How does a small protein grip a surface where flexible, positively charged arginines sit beside polar groups and exposed nonpolar patches? Burying a charge costs hydration energy unless a partner repays it, while nonpolar side chains need a close fit. The target here is a Fur family nickel uptake regulator from Actinomycetes, and the binder is a 93-residue minibinder.

Target sequence: METRPAPEATAEPADGGPSALRRTLHQRGLRMTPQRQLVLDAVRDLGHATPEQICTRVQSAAPAVNITTVYRTLDLLERIGLVRHTHLGHGAPTYSEQEHQHVHLVCHSCGKVTESPTDLMDGLAARLLAESDFVLDPSHVALSGRCRGCRDEEEEQS

Starting binder: GKEENFKQMLRYIDENYPESEKDEAREDYVFQFAVDNENEPDSLLEFAFRVVAALIKDGGWPESVVRSVVTDQGDEALAARLARLLRKLGYLQ

The two are predicted to dock like this:
């Protein structure tokens, strides 16, 4: 079971989050509506998630929020730098909070996503630059495979 | 329907926001509701704004707040519609 470490002291805004962010955005002519805050909170709580997973989490608190609102909100949050997306193969993109810079390891069998530090890709990135003149963005990379649990189950069945 | 969904979100704000922030959250929400339902009849939008106007201390909105819809969404037609609607209802300051 992967848990994000309970924040070892990740600083929260001084006055508890939603109001500070909302005031900052209002100064720039943007509104951090309750639906937008709910979407951001869902991304934070899930660590990485598809819009459908985010919508389900948001709807548990506010059933009136629909998937279209979630998609529009994720687009806004990405434009202002609070979230980013990663494509994980052929499925819908997954979103994470911008400050979470990880490579995603996706199990094709159970869908579990494990996060690894981006320096996992350092050797590959160096080779791509040297051999192909290509600068890798490791936060836009997802690696597909099978987790050990799914692999072990397949071996037991065969 | 849409009116019940609107009320559910207002209840969420009431249950989860500090008292000092509720009016601003209600304002942010009602304008987003208008954006999300811009193709609906004025009667739905009038319902939503009447409910929120009754809840907030100021009982209405300055034009700068209505203009924020334009900045956030880039929709001049909706901003003009809302300004006309709020003026009709007596909520534009």
């Amino acid at each position: 079971m992967e848990t994000r470490p309970a924040p070892e002291a990740t600083a929260e805004p001084a006055d508890g989050g939603p109001s500070a962010l909302r005031r900052t955005l209002h100064q720039r002519g943007l509104r951090m509506t309750p639906q937008r805050q709910l979407v951001l909170d869902a991304v934070r709580d899930l660590g990485h998630a598809t819009p459908e997973q985010i919508c389900t989490r948001v709807q548990s608190a506010a059933p009136a929020v629909n998937i279209t609102t979630v998609y529009r909100t994720l687009d806004l949050l990405e434009r202002i730098g609070l979230v980013r997306h990663t494509h994980l193969g052929h499925g819908a993109p997954t979103y994470s909070e911008q400050e979470h810079q990880h490579v995603h390891l996706v199990c094709h069998s159970c869908g579990k996503v494990t996060e690894s530090p981006t320096d996992l890709m350092d050797g590959l990135a160096a080779r791509l630059l040297a051999e192909s003149d290509f600068v890798l963005d490791p936060s836009h990379v997802a690696l597909s495979g099978r987790c050990r649990g799914c692999r072990d189950e397949e071996e037991e069945q065969s | 329907g849409k009116e019940e969904n609107f009320k559910q979100m207002l209840r969420y704000i009431d249950e989860n926001y500090p008292e000092s922030e509720k009016d601003e959250a209600r304002e942010d929400y009602v304008f987003q509701f208008a954006v999300d339902n811009e193709n609906e009849p004025d009667s739905l939008l009038e319902f939503a704004f009447r409910v929120v106007a009754a809840l907030i201390k100021d009982g209405g909105w300055p034009e700068s707040v209505v203009r924020s819809v334009v900045t956030d969404q880039g929709d001049e037609a909706l901003a003009a519609r809302l300004a006309r609607l709020l003026r009709k209802l007596g909520y534009l300051q």

All structures and effects described here come from computer modelling, not from measurement.

At the start, the binder's first helix and the following loop lie against target Pro34, Leu38, Ala61 and Ala64. Its second helix runs past target Arg22, Arg31, Thr33 and Gln35 toward Arg72, and its fourth reaches target Arg31 and Arg36. Each round makes substitutions in the parent, meaning the best design so far.

Q: If you try Y17K in the binder, what outcome for binding would you anticipate?

A: A large predicted decline. Binder Tyr17, in the loop after the first helix, rests against target Pro34. With lysine the model finds no reliable binding arrangement, so the new contacts are unknown. Aromatic rings suit proline's nonpolar ring, and losing that fit, or adding positive charge near an arginine-rich surface, may be responsible. The starting design remains the parent.

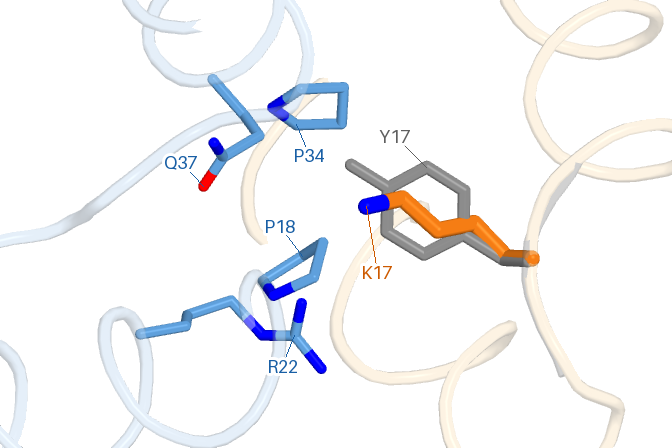
Y17K, laid onto the earlier design's pose near target Arg22, Pro34 and Gln37, with the old side chain gray, the new one orange and target residues blue. Each close-up shows one of several predicted models, with close polar atoms joined by dashes; the discussion ignores those that don't recur across predictions.

Q: Is E27Q a gain-of-affinity substitution?

A: Yes, predicted affinity improves. Binder Glu27, on the second helix, only grazes target Arg31, and the neutral glutamine has no lasting contact with the target. Elsewhere, binder Met9 gains contact with target Gln35. These small changes do not clearly explain the improvement. E27Q is carried forward.

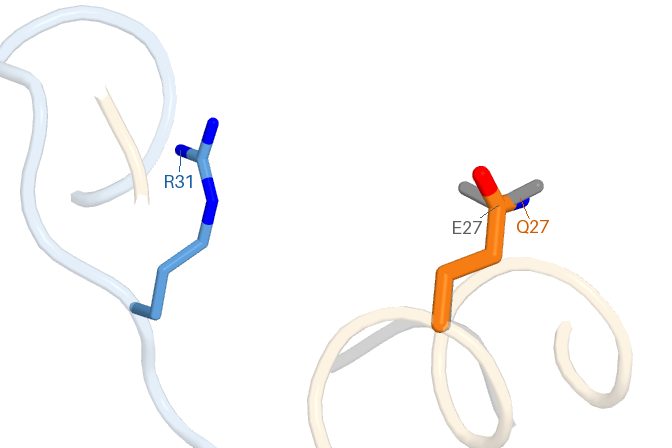
E27Q shown with target Arg31.

Q: Summarise the binding consequence of the S68W variant.

A: Enhanced binding is predicted. Binder Ser68, on the fourth helix, hydrogen-bonds to target Arg31, whereas tryptophan lies against target Leu30, Arg31 and Thr33. Its broad ring can cover both nonpolar atoms and an arginine side chain, which probably outweighs the lost bond. Binder Glu24 also gains a salt bridge to target Arg31 while leaving His26, and binder Thr71 meets target Gly29. S68W joins the parent.

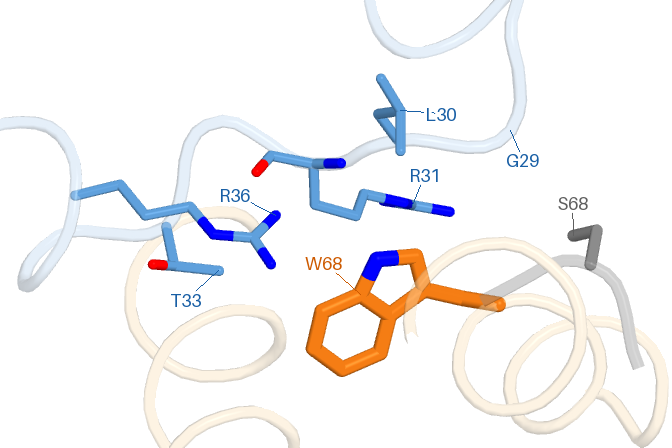
S68W beside target Leu30, Arg31 and Thr33.

Q: True or false: M9I+D36Q strengthens binding to the target.

A: False; modelled binding is essentially unchanged. On the first helix, binder Met9 touches target Pro34 and Leu38, while isoleucine touches Ala64 instead. On the second, binder Asp36 has a hydrogen bond to target Thr69 and a salt bridge to Arg72, both of which glutamine gives up. Either these contacts matter little or the two substitutions offset each other. Neither is kept.

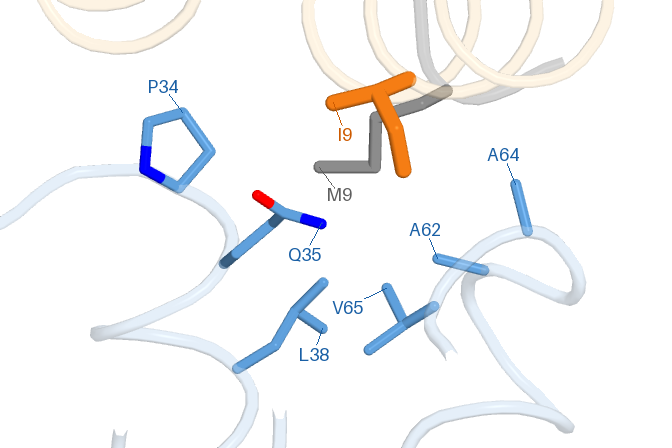
M9I near target Pro34, Leu38 and Ala64.

Q: True or false: compared with the parent, N5W+T71L changes binding very little.

A: True, according to the prediction. Binder Asn5, early in the first helix, touches target Ala64, and tryptophan extends this to Pro63. On the fourth helix, replacing binder Thr71 with leucine weakens contact with target Gly29. The added nonpolar bulk brings no net benefit, although a gain at one site could mask a loss at the other. The parent stays.

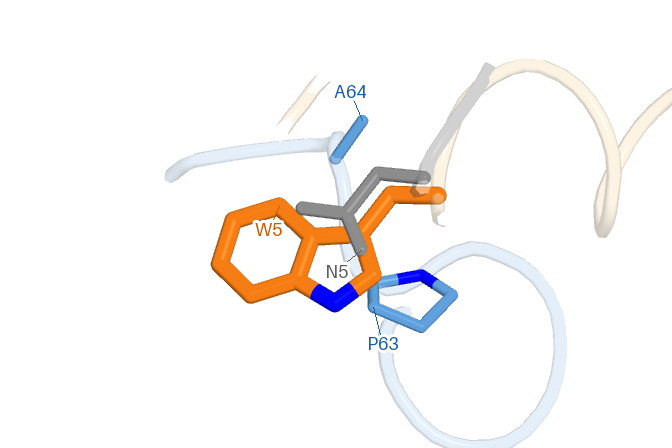
N5W beside target Pro63 and Ala64.

Q: Does D36E+V65I hurt the binder's binding?

A: No, it is predicted to help. The longer glutamate at binder position 36 keeps the hydrogen bond to target Thr69 but loses the salt bridge to Arg72. Binder position 65, on the fourth helix, makes no persistent target contact as valine or isoleucine. Elsewhere, binder Tyr12 gains target Ala62 and binder Phe31 gains target Arg31, while binder Met9 moves from target Pro34 and Leu38 to Gln35. The interface may settle more favorably, but neither substitution can take the credit alone. Both are carried forward.

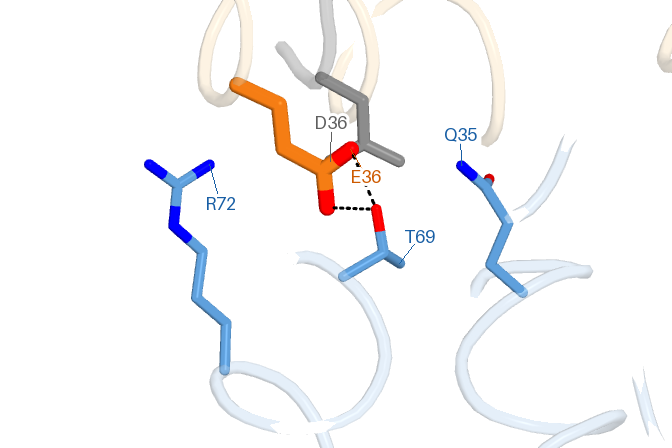
D36E with target Gln35, Thr69 and Arg72.

Q: What would you expect for binding if you tried Q32Y+D72Y?

A: A steep decline in the prediction. Binder Gln32, on the second helix, touches target Thr33 and Gln35 and hydrogen-bonds to Thr33. Tyrosine keeps both neighbors, adds target Arg36 and bonds to Gln35 instead.

Binder Asp72, on the fourth helix, forms a salt bridge with target Arg36, touches Leu30 and hydrogen-bonds to the backbone of Gly29 and Arg31. Tyrosine there loses this network and meets only target Gln27. That loss is the likelier cause, though the pairing leaves it uncertain. Both substitutions are dropped.

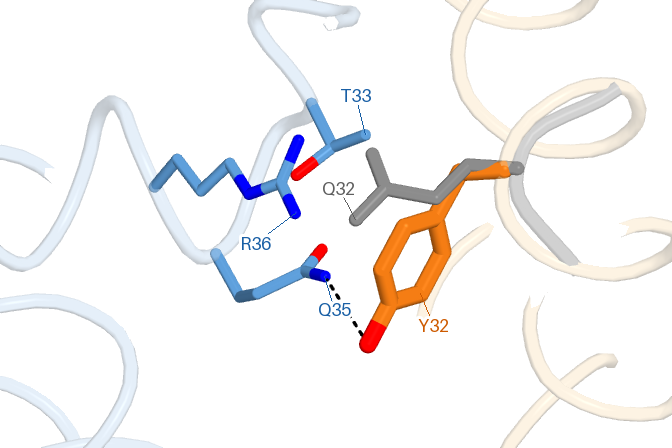
Q32Y near target Thr33, Gln35 and Arg36, with the old binder laid onto the new pose.

Q: Does D72T count as a gain-of-affinity substitution?

A: No, it sharply reduces predicted affinity. Threonine only brushes target Gly29 and Leu30, and binder Asp72's salt bridge and hydrogen bonds disappear. Binder Phe31 and Thr71 lose contacts too. Since a small polar residue fares badly here, as did the pair containing tyrosine, the aspartate's carboxylate appears to hold this part of the interface together. The parent keeps Asp72.

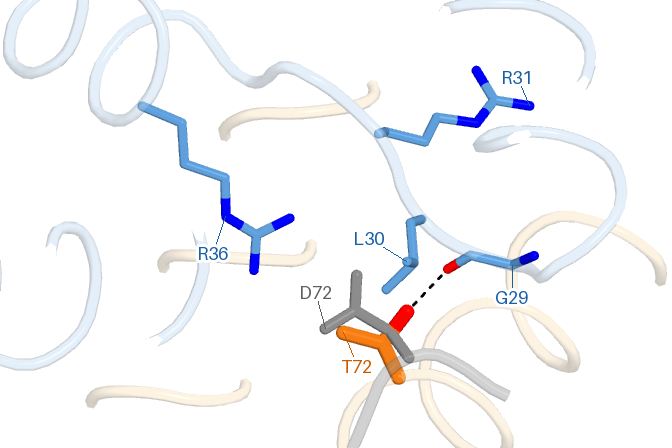
D72T with target Gly29, Leu30, Arg31 and Arg36.

Q: Sum up what Y12V+D28W means for binding.

A: Greatly reduced binding is predicted. Binder Tyr12, on the first helix, spans target Leu38, Ala61 and Ala62, but the short valine reaches only Ala61. Binder Asp28, on the second helix, forms salt bridges with target Arg22 and Arg31. Tryptophan still touches target Arg31 and Thr33 but offers no negative charge. The binder also shifts, and its Tyr17 leaves target Pro34. Either substitution could be responsible, and neither is kept.

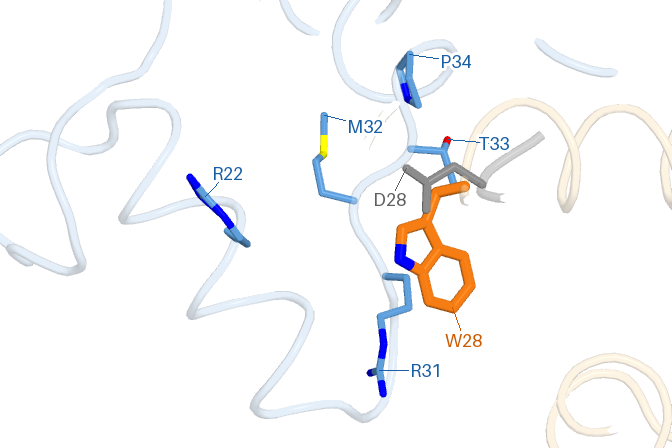
D28W among target Arg22, Arg31 and Thr33.

Q: True or false: D28Q strengthens binding to the target.

A: False; modelled binding gets much weaker. Glutamine at binder position 28 preserves contact with target Arg31 and Thr33, but the salt bridges to Arg22 and Arg31 are gone. A neutral amide can accept hydrogen bonds yet cannot balance the arginines' charge, which probably explains the loss. The parent is unchanged.

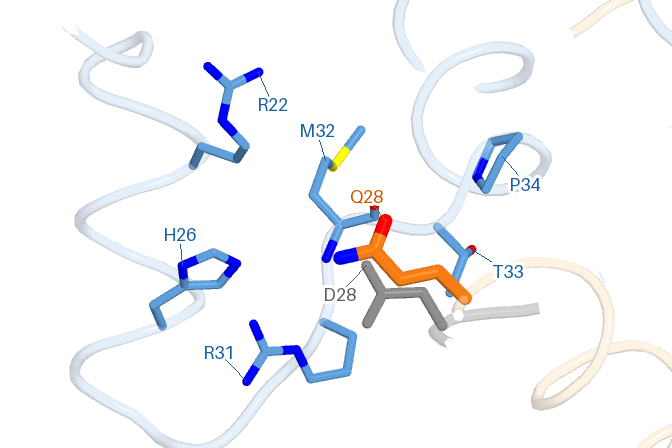
D28Q with target Arg22, Arg31 and Thr33.

Q: True or false: relative to the parent, D28E makes little difference to binding.

A: True, as modelled. Glutamate at binder position 28 retains the salt bridges to target Arg22 and Arg31 and the contact with Thr33, and binder Glu24 gains a bridge to Arg22. Glutamate and glutamine are nearly the same size, so their different results point to charge as the requirement. With no clear gain, Asp28 stays.

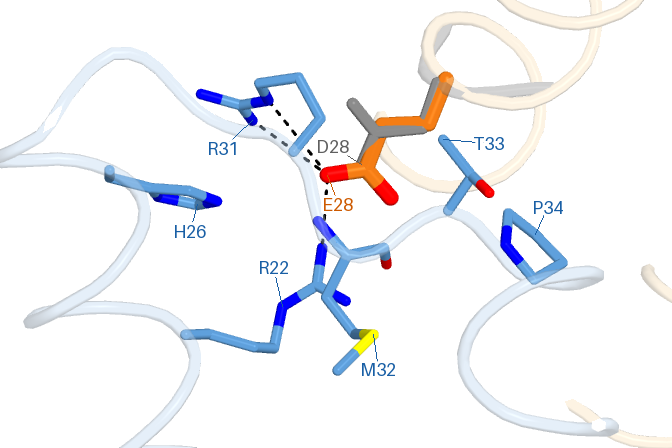
D28E with target Arg22, Arg31 and Thr33.

Q: Does I13A+E36D hurt binding?

A: Yes, it hurts predicted binding badly. Binder Ile13, on the first helix, touches target Pro34, as does alanine, though with far less surface to offer. Returning binder position 36 to aspartate restores the salt bridge to target Arg72 and keeps the bond to Thr69. Binder Tyr12 loses target Ala62, and binder Asp72 loses target Leu30. Thinner packing around the proline is a plausible cause, but the reversal may contribute. The pair is discarded.

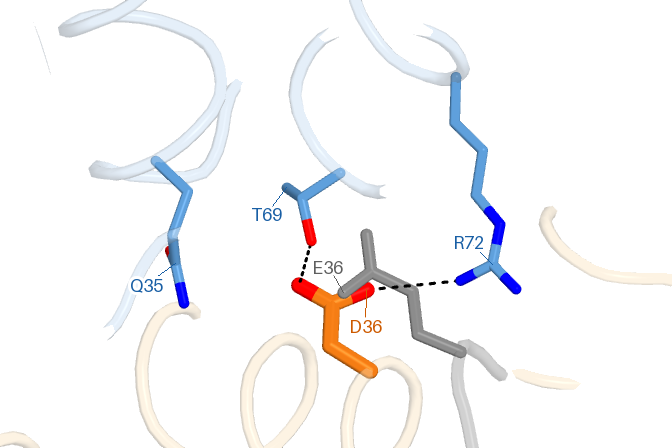
E36D beside target Gln35, Thr69 and Arg72.

Q: What binding outcome would you anticipate from E24D+Q32K?

A: A large predicted decline, with no trustworthy placement of the binder. In the parent's second helix, Glu24 pairs with target Arg31 and Gln32 hydrogen-bonds to target Thr33. Aspartate may be too short for the salt bridge, and lysine may be repelled by nearby target Arg36. Without a dependable structure or separate variants, both ideas remain conjecture. The parent stands.

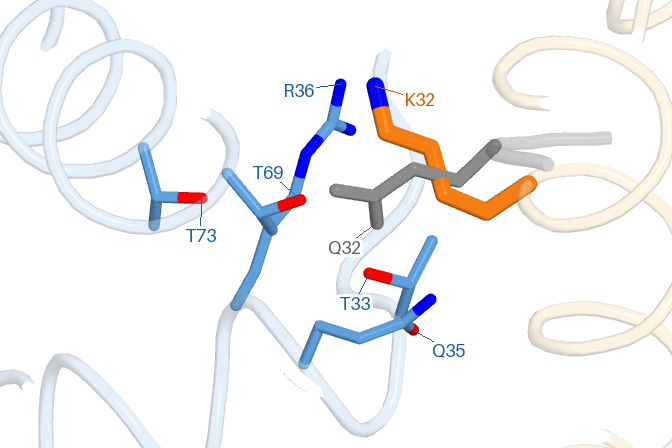
Q32K near target Thr33, Gln35 and Arg36.

Q: Is T71F a gain-of-affinity substitution?

A: No, it reduces computed affinity. In this parent, binder Thr71 sits against target Gly29 and hydrogen-bonds to its backbone. Phenylalanine has no hydroxyl, loses the bond and makes only glancing contact. The lost bond may explain the decline: leucine was tolerated alongside N5W, but in an earlier parent that showed no such bond. Thr71 is retained.

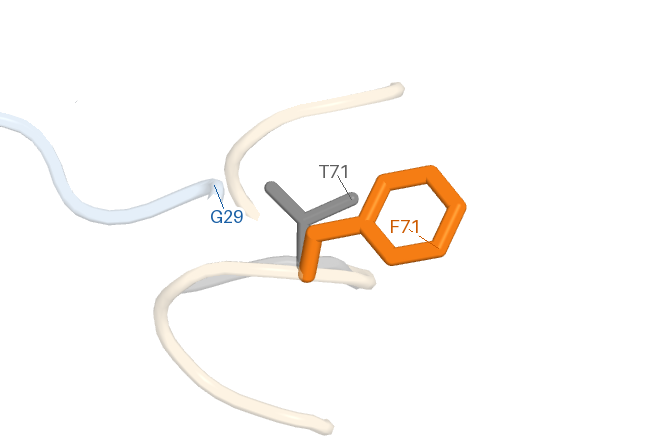
T71F next to target Gly29.

Q: Summarise the effect of Y12F on binding.

A: Predicted binding is essentially unaltered. Phenylalanine at binder position 12 covers target Leu38, Ala61 and Ala62 just as tyrosine does. The ring therefore seems to do the work on this nonpolar patch, with little help from the hydroxyl. The parent keeps Tyr12.

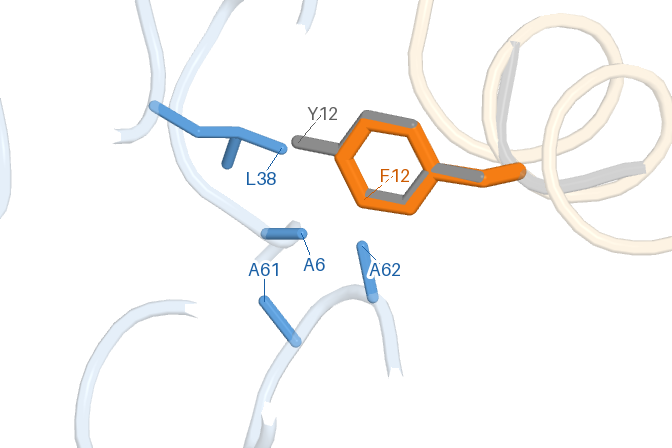
Y12F against target Leu38, Ala61 and Ala62, with the old binder laid onto the new pose.

Q: True or false: E21A strengthens binding to the target.

A: False; the prediction is essentially unchanged. Binder Glu21, on the second helix, began with a hydrogen bond to target Ser19 and a salt bridge to Arg22, but in this parent it only skims Ser19. Alanine makes no consistent contact, so there is apparently little to lose. The substitution is not adopted.

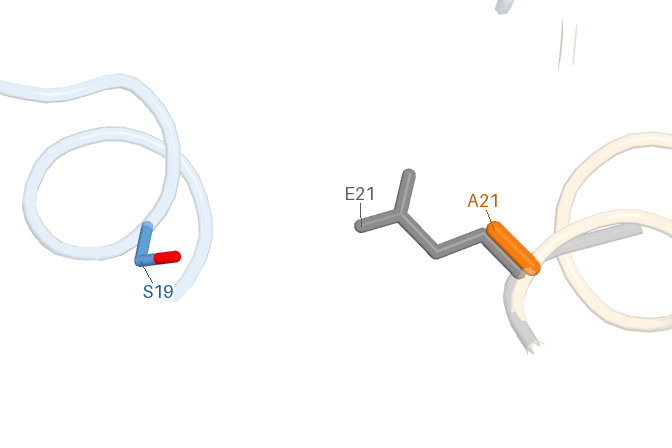
E21A near target Ser19.

The best design overall carries E27Q+D36E+V65I+S68W. It is predicted to bind far better than the starting design, and its interface is modelled with confidence.

Final binder: GKEENFKQMLRYIDENYPESEKDEARQDYVFQFAVENENEPDSLLEFAFRVVAALIKDGGWPESIVRWVVTDQGDEALAARLARLLRKLGYLQ

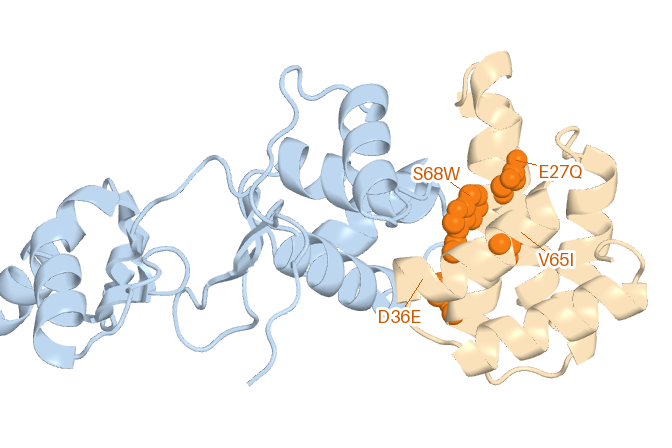
The whole final complex, with the target pale blue, the binder pale orange and the side chains that differ from the start as orange spheres.

For this target, the predictions favor well-placed acids. Binder position 28 needs a negative charge for target Arg22 and Arg31, from either aspartate or glutamate. Position 72 favors aspartate, which ties together target Arg36 and the backbone of the Gly29 to Arg31 loop. Not every acid is useful, however: binder Glu21 is dispensable, and position 27 does better as glutamine.

The predictions also favor aromatic rings at particular binder sites: Trp68 against target Arg31, Tyr17 against Pro34, and tyrosine or phenylalanine at position 12 over Leu38, Ala61 and Ala62. Binder Thr71 supplies a hydroxyl for the backbone of target Gly29. Binder Ile13, Glu24, Gln32 and Glu36 with Ile65 are sensible to keep, although the evidence for them comes from paired substitutions.

On the same predicted evidence, avoid removing the charge at binder positions 28 and 72, placing lysine at 17 or phenylalanine at 71, and making paired changes that shrink the side chain at 12 or 13.